# Side-chain replacements in a minibinder against an alanine racemase N-terminal domain-containing protein

The target is an alanine racemase N-terminal domain-containing protein from unclassified Candidatus Omnitrophota.

Target sequence, possibly a single domain: MERKMEAAGKKMETFIQVNTSGERTKFGISPQEVDEFVDEVLKTKCCEFLGFMTMAPLTNEEDIIRSCFRKLREIRDRVSERLNTRLYLSMGMSNDYQIAVEEGADFLRIGRAIFGGEI

Starting binder sequence: QRARADRASEIFIRINDDLADNGTGTLRVEFFDDETGDLIGSFEVERERVTPEELVEIIERFLALLQ

In silico complex, binder last:
């Protein structure tokens, strides 16, 4: 089953969501849990582990947003080196994609009615 | 008036750095309708000739065209 699905290109593309803001109520695992979750995802044969995702806080404070994205990139770089494989960054939405691009985002998700920083 | 579509739907954007593919400094940016998964636009720029700020500006122009 899994081998045939892989040959047909039906692997599920998977990002691990990380809480890089430190806000207790935000989605994502803590940075300290990253290696454990990576190991679990790698045991799953029908998943293609692509990298990490995060959402920055909704704020006008660019330094806070940049810090969140940079933390995710640092996690990605460390794990990529550990695994000797290319991993990607999924970060940046309507209000912060400019900063995400500057910090090296590979994937963005933007509402069509967007002007980051416009309220 | 805003220059972009004023809608609730989302566009998924992939910034594809395929530099190693042919040795050129080319970025390919792809825009997908997040609901359908369809590719709805794309562009290429020379990686070494675009700053992150300029890349953002081009992305914004394409988003406005895709409304």
């Amino acid at each position: 089953m899994e081998r045939k699905m892989e040959a047909a290109g039906k692997k599920m593309e998977t990002f691990i969501q990380v809480n890089t803001s430190g806000e207790r109520t935000k989605f994502g695992i803590s940075p300290q849990e990253v290696d454990e979750f990576v190991d679990e995802v790698l045991k799953t044969k029908c998943c293609e582990f692509l990298g990490f995702m995060t959402m920055a806080p909704l704020t006008n404070e660019e330094d806070i947003i940049r810090s969140c994205f940079r933390k995710l990139r640092e996690i990605r770089d460390r794990v990529s080196e550990r695994l000797n494989t290319r991993l990607y960054l999924s970060m940046g939405m309507s209000n912060d994609y400019q900063i995400a691009v500057e910090e090296g985002a590979d994937f963005l998700r933007i509402g069509r009615a967007i002007f980051g920083g416009e309220i | 008036q805003r220059a972009r579509a004023d809608r609730a739907s989302e566009i998924f954007i992939r910034i594809n750095d395929d530099l190693a593919d042919n040795g050129t400094g080319t970025l390919r940016v792809e825009f997908f309708d997040d609901e359908t998964g369809d590719l709805i636009g794309s562009f290429e720029v020379e990686r070494e000739r675009v700053t992150p700020e300029e890349l953002v500006e081009i992305i914004e122009r394409f988003l406005a065209l895709l409304q």

All structures and binding outcomes described here are computed predictions, not measurements.

(1) A3Q/I13T/L63F is predicted to diminish binding relative to the starting design, which remains the baseline. In that design, binder Ile13 lies on the first strand against target Leu108 and Ile110, and binder Leu63 reaches from the helix to target Ile110 and Ile114. Binder Ala3 has no stable partner. The candidate cannot be placed reliably. A polar threonine or bulky phenylalanine may suit this hydrophobic patch poorly, but their effects are not separated.

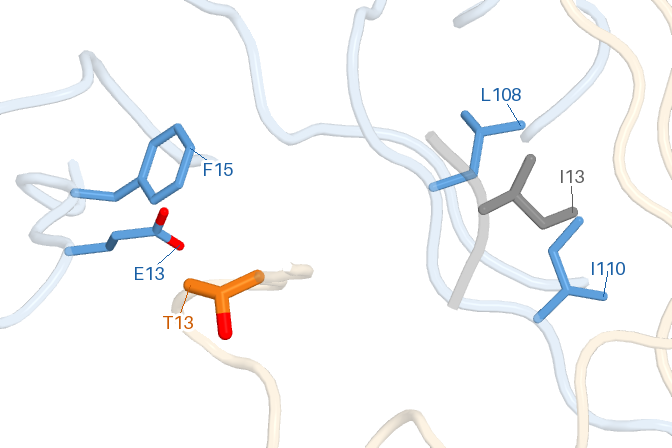
I13T overlaid on the baseline pose near target Glu13, Phe15, Leu108 and Ile110, with the old side chain gray, the new one orange and target residues blue. The close-ups each come from a single predicted structure, whose polar contacts are dashed; the discussion ignores those that don't recur across predictions.

(2) R4E/D6H/S9A leaves computed binding about the same and is not kept. All three positions lie in the binder's N-terminal loop. Position 4 stays out of contact, and His6 loses a glancing touch on target Arg112. Binder Ala9 gives up serine's additional hydrogen bond to that arginine but keeps the backbone one, suggesting that the hydroxyl is dispensable.

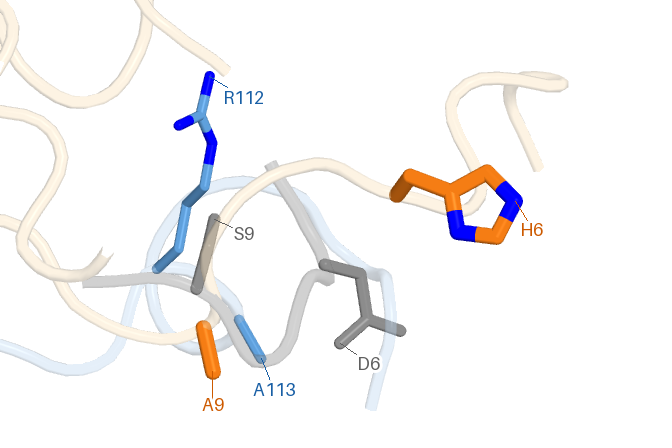
S9A and D6H beside target Arg112 and Ala113.

(3) With S9E/F12L/V56I, the modelled interaction gets stronger, and this candidate becomes the baseline. Binder Glu9 keeps the backbone bond to target Arg112 and may complement its charge. On the helix, Ile56 meets target Gln98 and Val101 as valine did, with more hydrophobic bulk. On the strand, Leu12 only grazes target Phe107, where phenylalanine rested. Binder Asp34 gains packing against target Arg109, while binder Glu10 loses its salt bridge there. No single replacement can be credited.

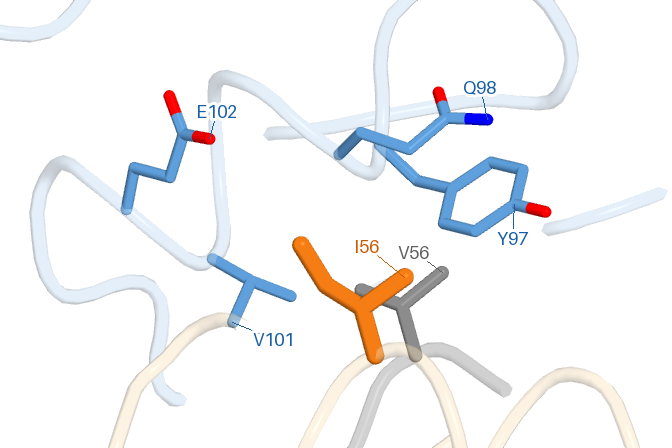
V56I with target Tyr97, Gln98, Val101 and Glu102.

(4) I56V/L63H sends computed binding sharply down and is dropped. No dependable bound arrangement emerges. Binder Val56 was compatible with the starting interface, so histidine is the likelier cause: it puts a polar ring where binder Leu63 sits against the nonpolar target residues Ile110 and Phe115.

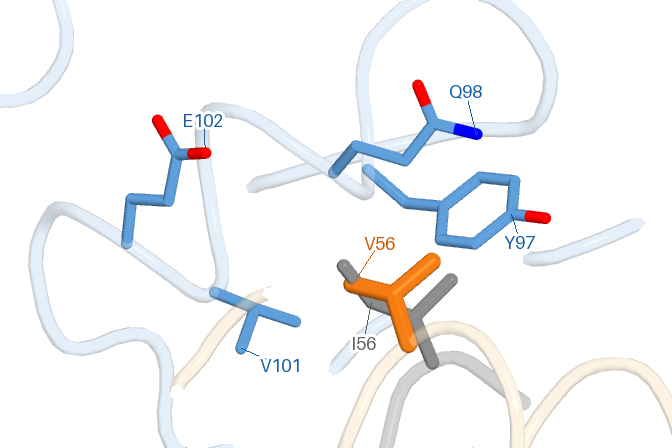
I56V with target Tyr97, Gln98, Val101 and Glu102.

(5) L63I makes the modelled interaction weaker, so the baseline stands. Isoleucine still contacts target Ile110 and Phe115. Elsewhere, binder Leu55 loses target Val101, and binder Ile11 gains target Arg112. Since the two side chains are isomers, shape probably matters: branching next to the backbone may alter how the helix settles.

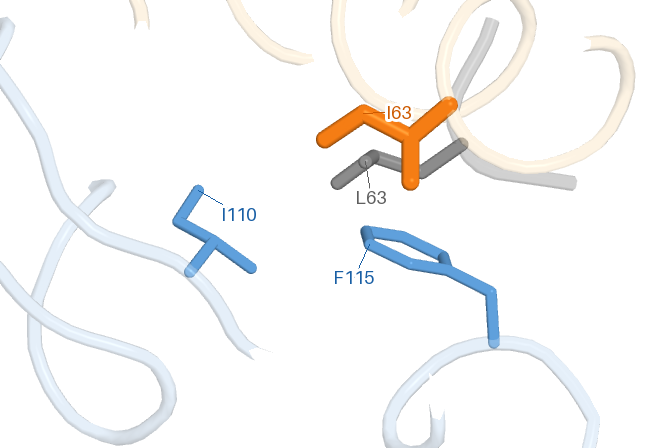
L63I beside target Ile110 and Phe115.

(6) D6S is predicted to boost binding and is carried forward. Binder Asp6 has no lasting target contact in the baseline, whereas Ser6 forms a hydrogen bond to target Arg112 through its backbone. The small, neutral side chain may help indirectly, by letting the loop lie closer.

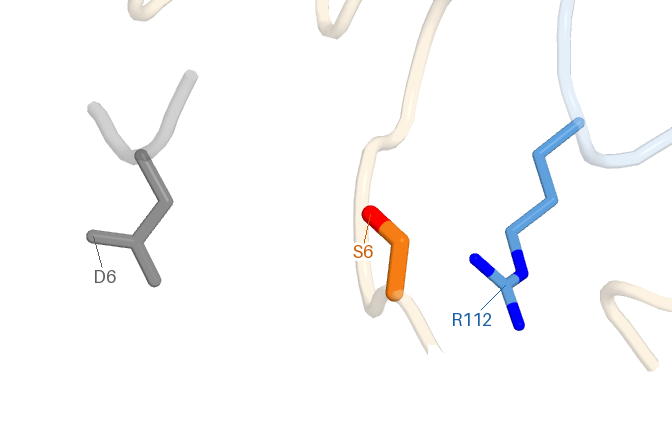
D6S near target Arg112, with the previous binder overlaid on the new pose.

(7) After I13V, computed binding is essentially unchanged, and isoleucine stays. Binder Val13 keeps its backbone bond and packing with target Leu108 but no longer reaches target Ile110. The bond from binder Ser6 to target Arg112 also disappears. A slightly shorter hydrophobic side chain appears tolerable here.

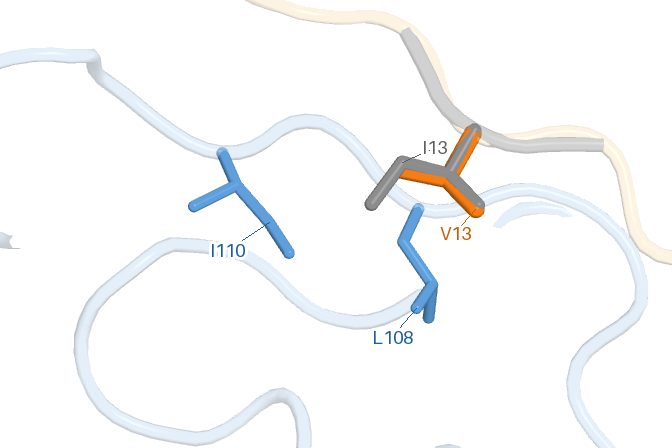
I13V beside target Leu108 and Ile110.

(8) D17N makes little difference to the modelled interaction and is not adopted. In the loop after the binder's first strand, Asp17 only brushes target Arg86, and asparagine has no persistent contact. The charge at this position seems to contribute little.

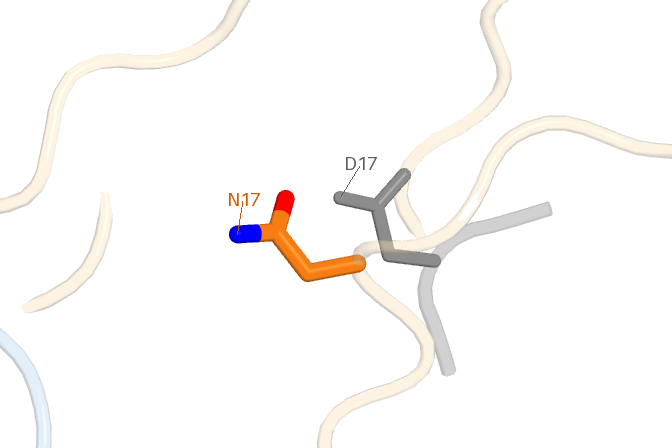
D17N, with no target residue near enough to draw.

(9) Q1R/A5L/I11V lowers computed binding, leaving the baseline in place. Binder loop positions 1 and 5 have no stable target contact before or after, and strand residue Val11 preserves the backbone bond to target Ile110. Binder Ala8 loses a backbone bond to target Arg112, while contacts appear elsewhere, including binder Glu60 with target Phe115. These mixed changes do not clearly explain the decline.

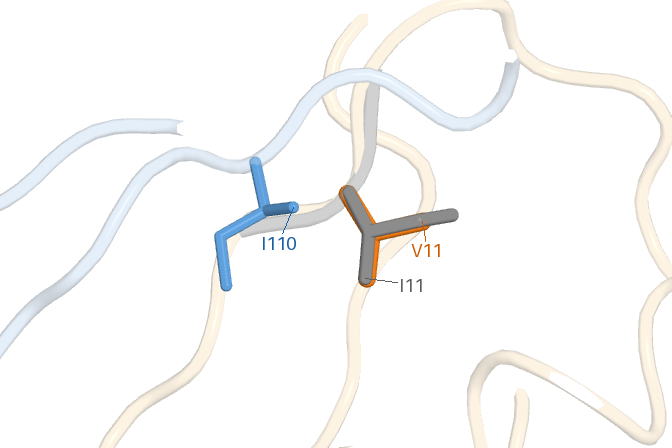
I11V next to target Ile110.

(10) With E9S/R14K/D34L, the modelled interaction gets weaker, and the candidate is set aside. Leucine removes the salt bridge between binder loop residue Asp34 and target Arg109, while binder Lys14 rests on target Phe107 as arginine did. Target Arg112 gains contacts with binder Ser9, Ile11 and Asp33 but loses its bonds to binder Ser6 and Ala8. The missing Asp34 salt bridge is a plausible cause, though it is not isolated.

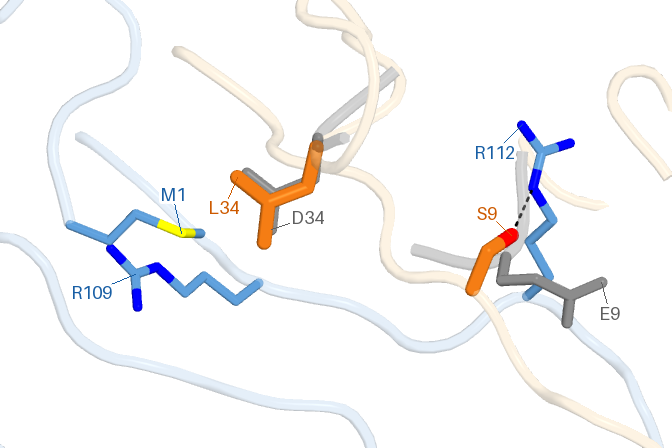
E9S and D34L with target Met1, Arg109 and Arg112.

(11) L27V/G41H is predicted to boost binding greatly and gives the next baseline. These positions, on the binder's second and third strands, make no sustained target contact before or after. Elsewhere, binder Asp18 gains a hydrogen bond to target Tyr88 and binder Ile59 settles against target Tyr97, while binder Ile15 loses packing with target Asp106. An adjustment of the binder's fold could be responsible, but the contacts do not show which replacement matters.

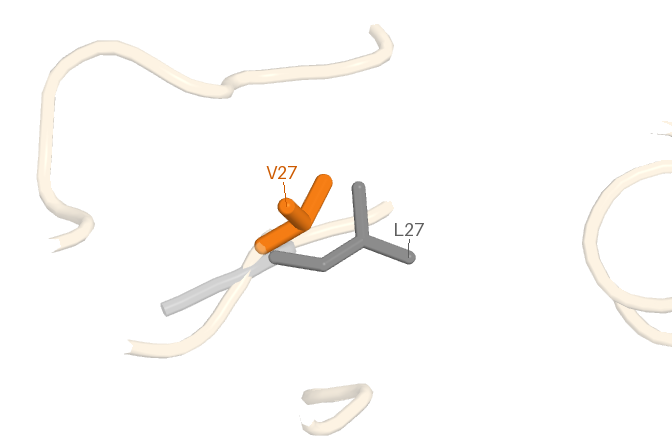
L27V, with no target residue near enough to draw.

(12) R14M/I59L makes the modelled interaction much weaker and is discarded. In the baseline, binder Arg14 lies against target Phe107 and binder Ile59 against target Tyr97; the candidate has no trustworthy placement. Losing a charge on the strand or reshaping a helix side chain could each be responsible.

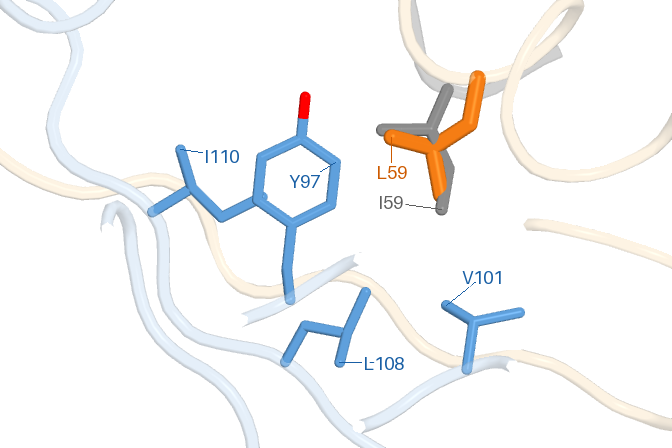
I59L among target Tyr97, Val101, Leu108 and Ile110.

(13) I11V holds computed binding about level and is not retained. Either side chain allows the backbone bond to target Ile110. This suggests that the decline in candidate 9 involves the N-terminal replacements, although the baseline has changed since.

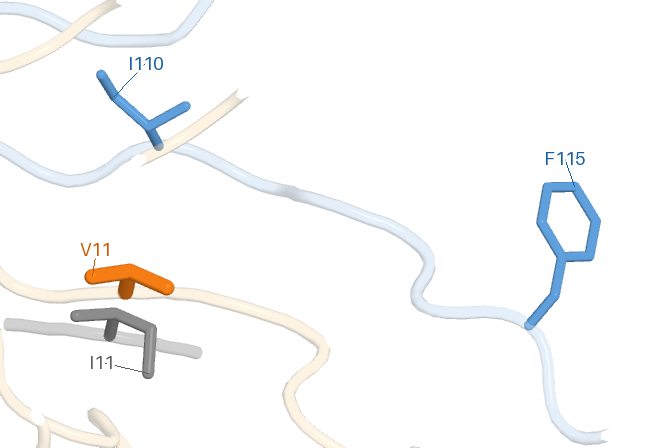
I11V beside target Ile110 and Phe115.

(14) A8V/I13V has no appreciable effect on predicted binding, and the baseline stays. Binder Ala8 has no consistent contact in this baseline, and valine merely skims target Arg112 and Phe115. Binder Val13 again keeps target Leu108 and loses target Ile110, while binder Ile15 loses its packing with target Leu108.

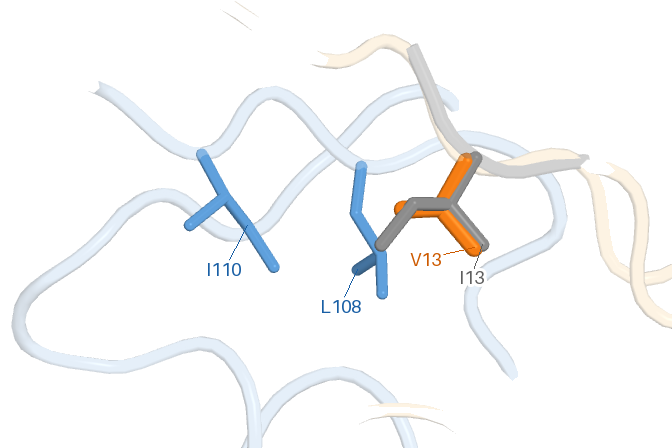
I13V with target Leu108 and Ile110.

(15) I13V, alone on the current baseline, leaves the modelled interaction much as it was and is not kept. The backbone bond to target Leu108 survives. Binder positions 13, 15 and 66 lose packing with target Ile110, Leu108 and Phe115, respectively, so some packing seems expendable while the strands remain paired.

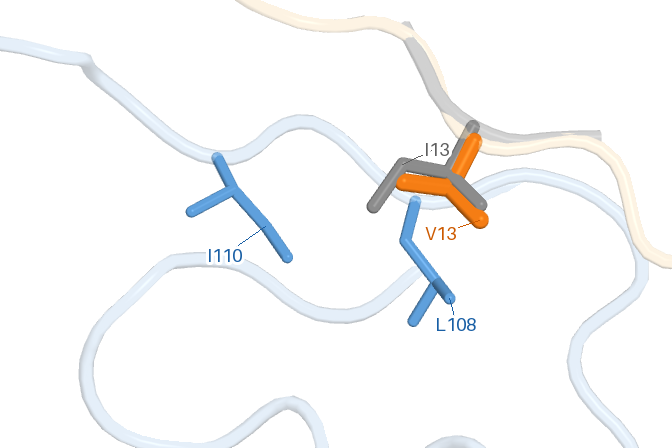
I13V next to target Leu108 and Ile110.

(16) I13M/D18F is predicted to diminish binding severely and is rejected. The candidate's position on the target is uncertain. Phenylalanine cannot reproduce the salt bridge to target Arg86 or the hydrogen bond to target Tyr88 made by binder loop residue Asp18. The longer methionine may also fit poorly against target Leu108 and Ile110. Either replacement could account for the loss.

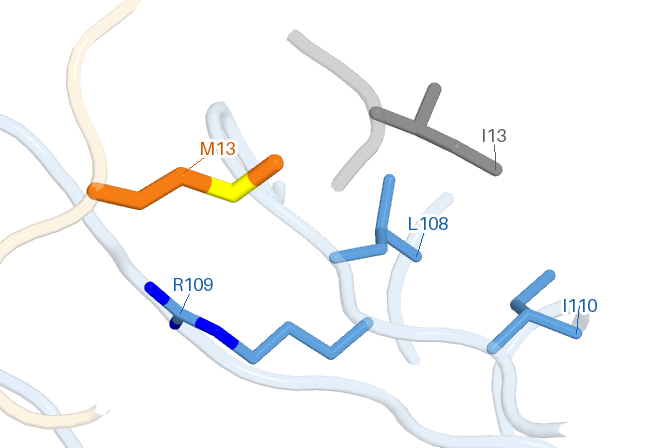
I13M overlaid on the baseline pose near target Leu108, Arg109 and Ile110.

(17) With L55V/I56K/Q67R, computed binding goes down, and the baseline is unchanged. Binder Val55 keeps target Val101 and adds target Tyr97. Binder Lys56 leaves target Gln98 and Val101 for that same tyrosine, with which binder Glu60 loses its hydrogen bond and packing. At the binder's C-terminus, Arg67 lacks glutamine's contact with target Phe115. The added charges may unsettle the helix's fit, though no replacement is tested separately.

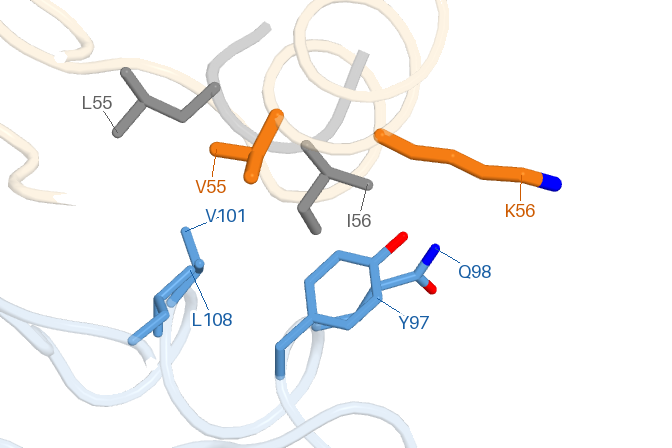
I56K and L55V with target Tyr97, Gln98, Val101 and Leu108.

The best design is candidate 11, which carries D6S/S9E/F12L/L27V/G41H/V56I and is predicted to bind far more strongly than the starting design.

Final binder sequence: QRARASRAEEILIRINDDLADNGTGTVRVEFFDDETGDLIHSFEVERERVTPEELIEIIERFLALLQ

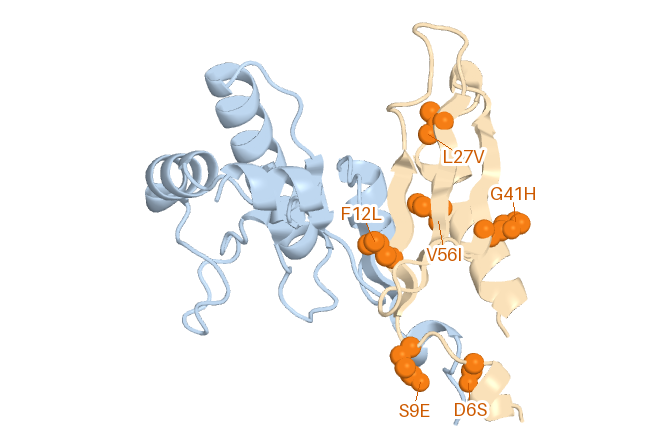
The final complex, with the target pale blue, the binder pale orange and side chains that differ from the start as orange spheres.

The predictions favor a binder that pairs a strand with the target, with backbone hydrogen bonds from binder positions 9, 11, 13 and 15 to target Arg112, Ile110, Leu108 and Asp106, respectively. Isoleucine or valine serves at 11 and 13, while binder Leu12 and Arg14 cover target Phe107. Acidic loop residues add salt bridges, from binder Asp18 to target Arg86 and from binder Asp34 to target Arg109.

On the helix, they favor aliphatic side chains: binder Leu55 and Ile56 against target Val101, binder Ile59 against target Tyr97, and leucine over isoleucine at 63 against target Ile110 and Phe115. Binder Glu60 supplies a hydrogen bond to the tyrosine. Binder Ser6 and the Val27/His41 pair are also favored, perhaps for conformational reasons.

The changes to avoid, each seen only alongside others, are rings at binder position 63, threonine or methionine at 13, hydrophobic residues at 18 or 34, lysine at 56, and the R14M/I59L pair.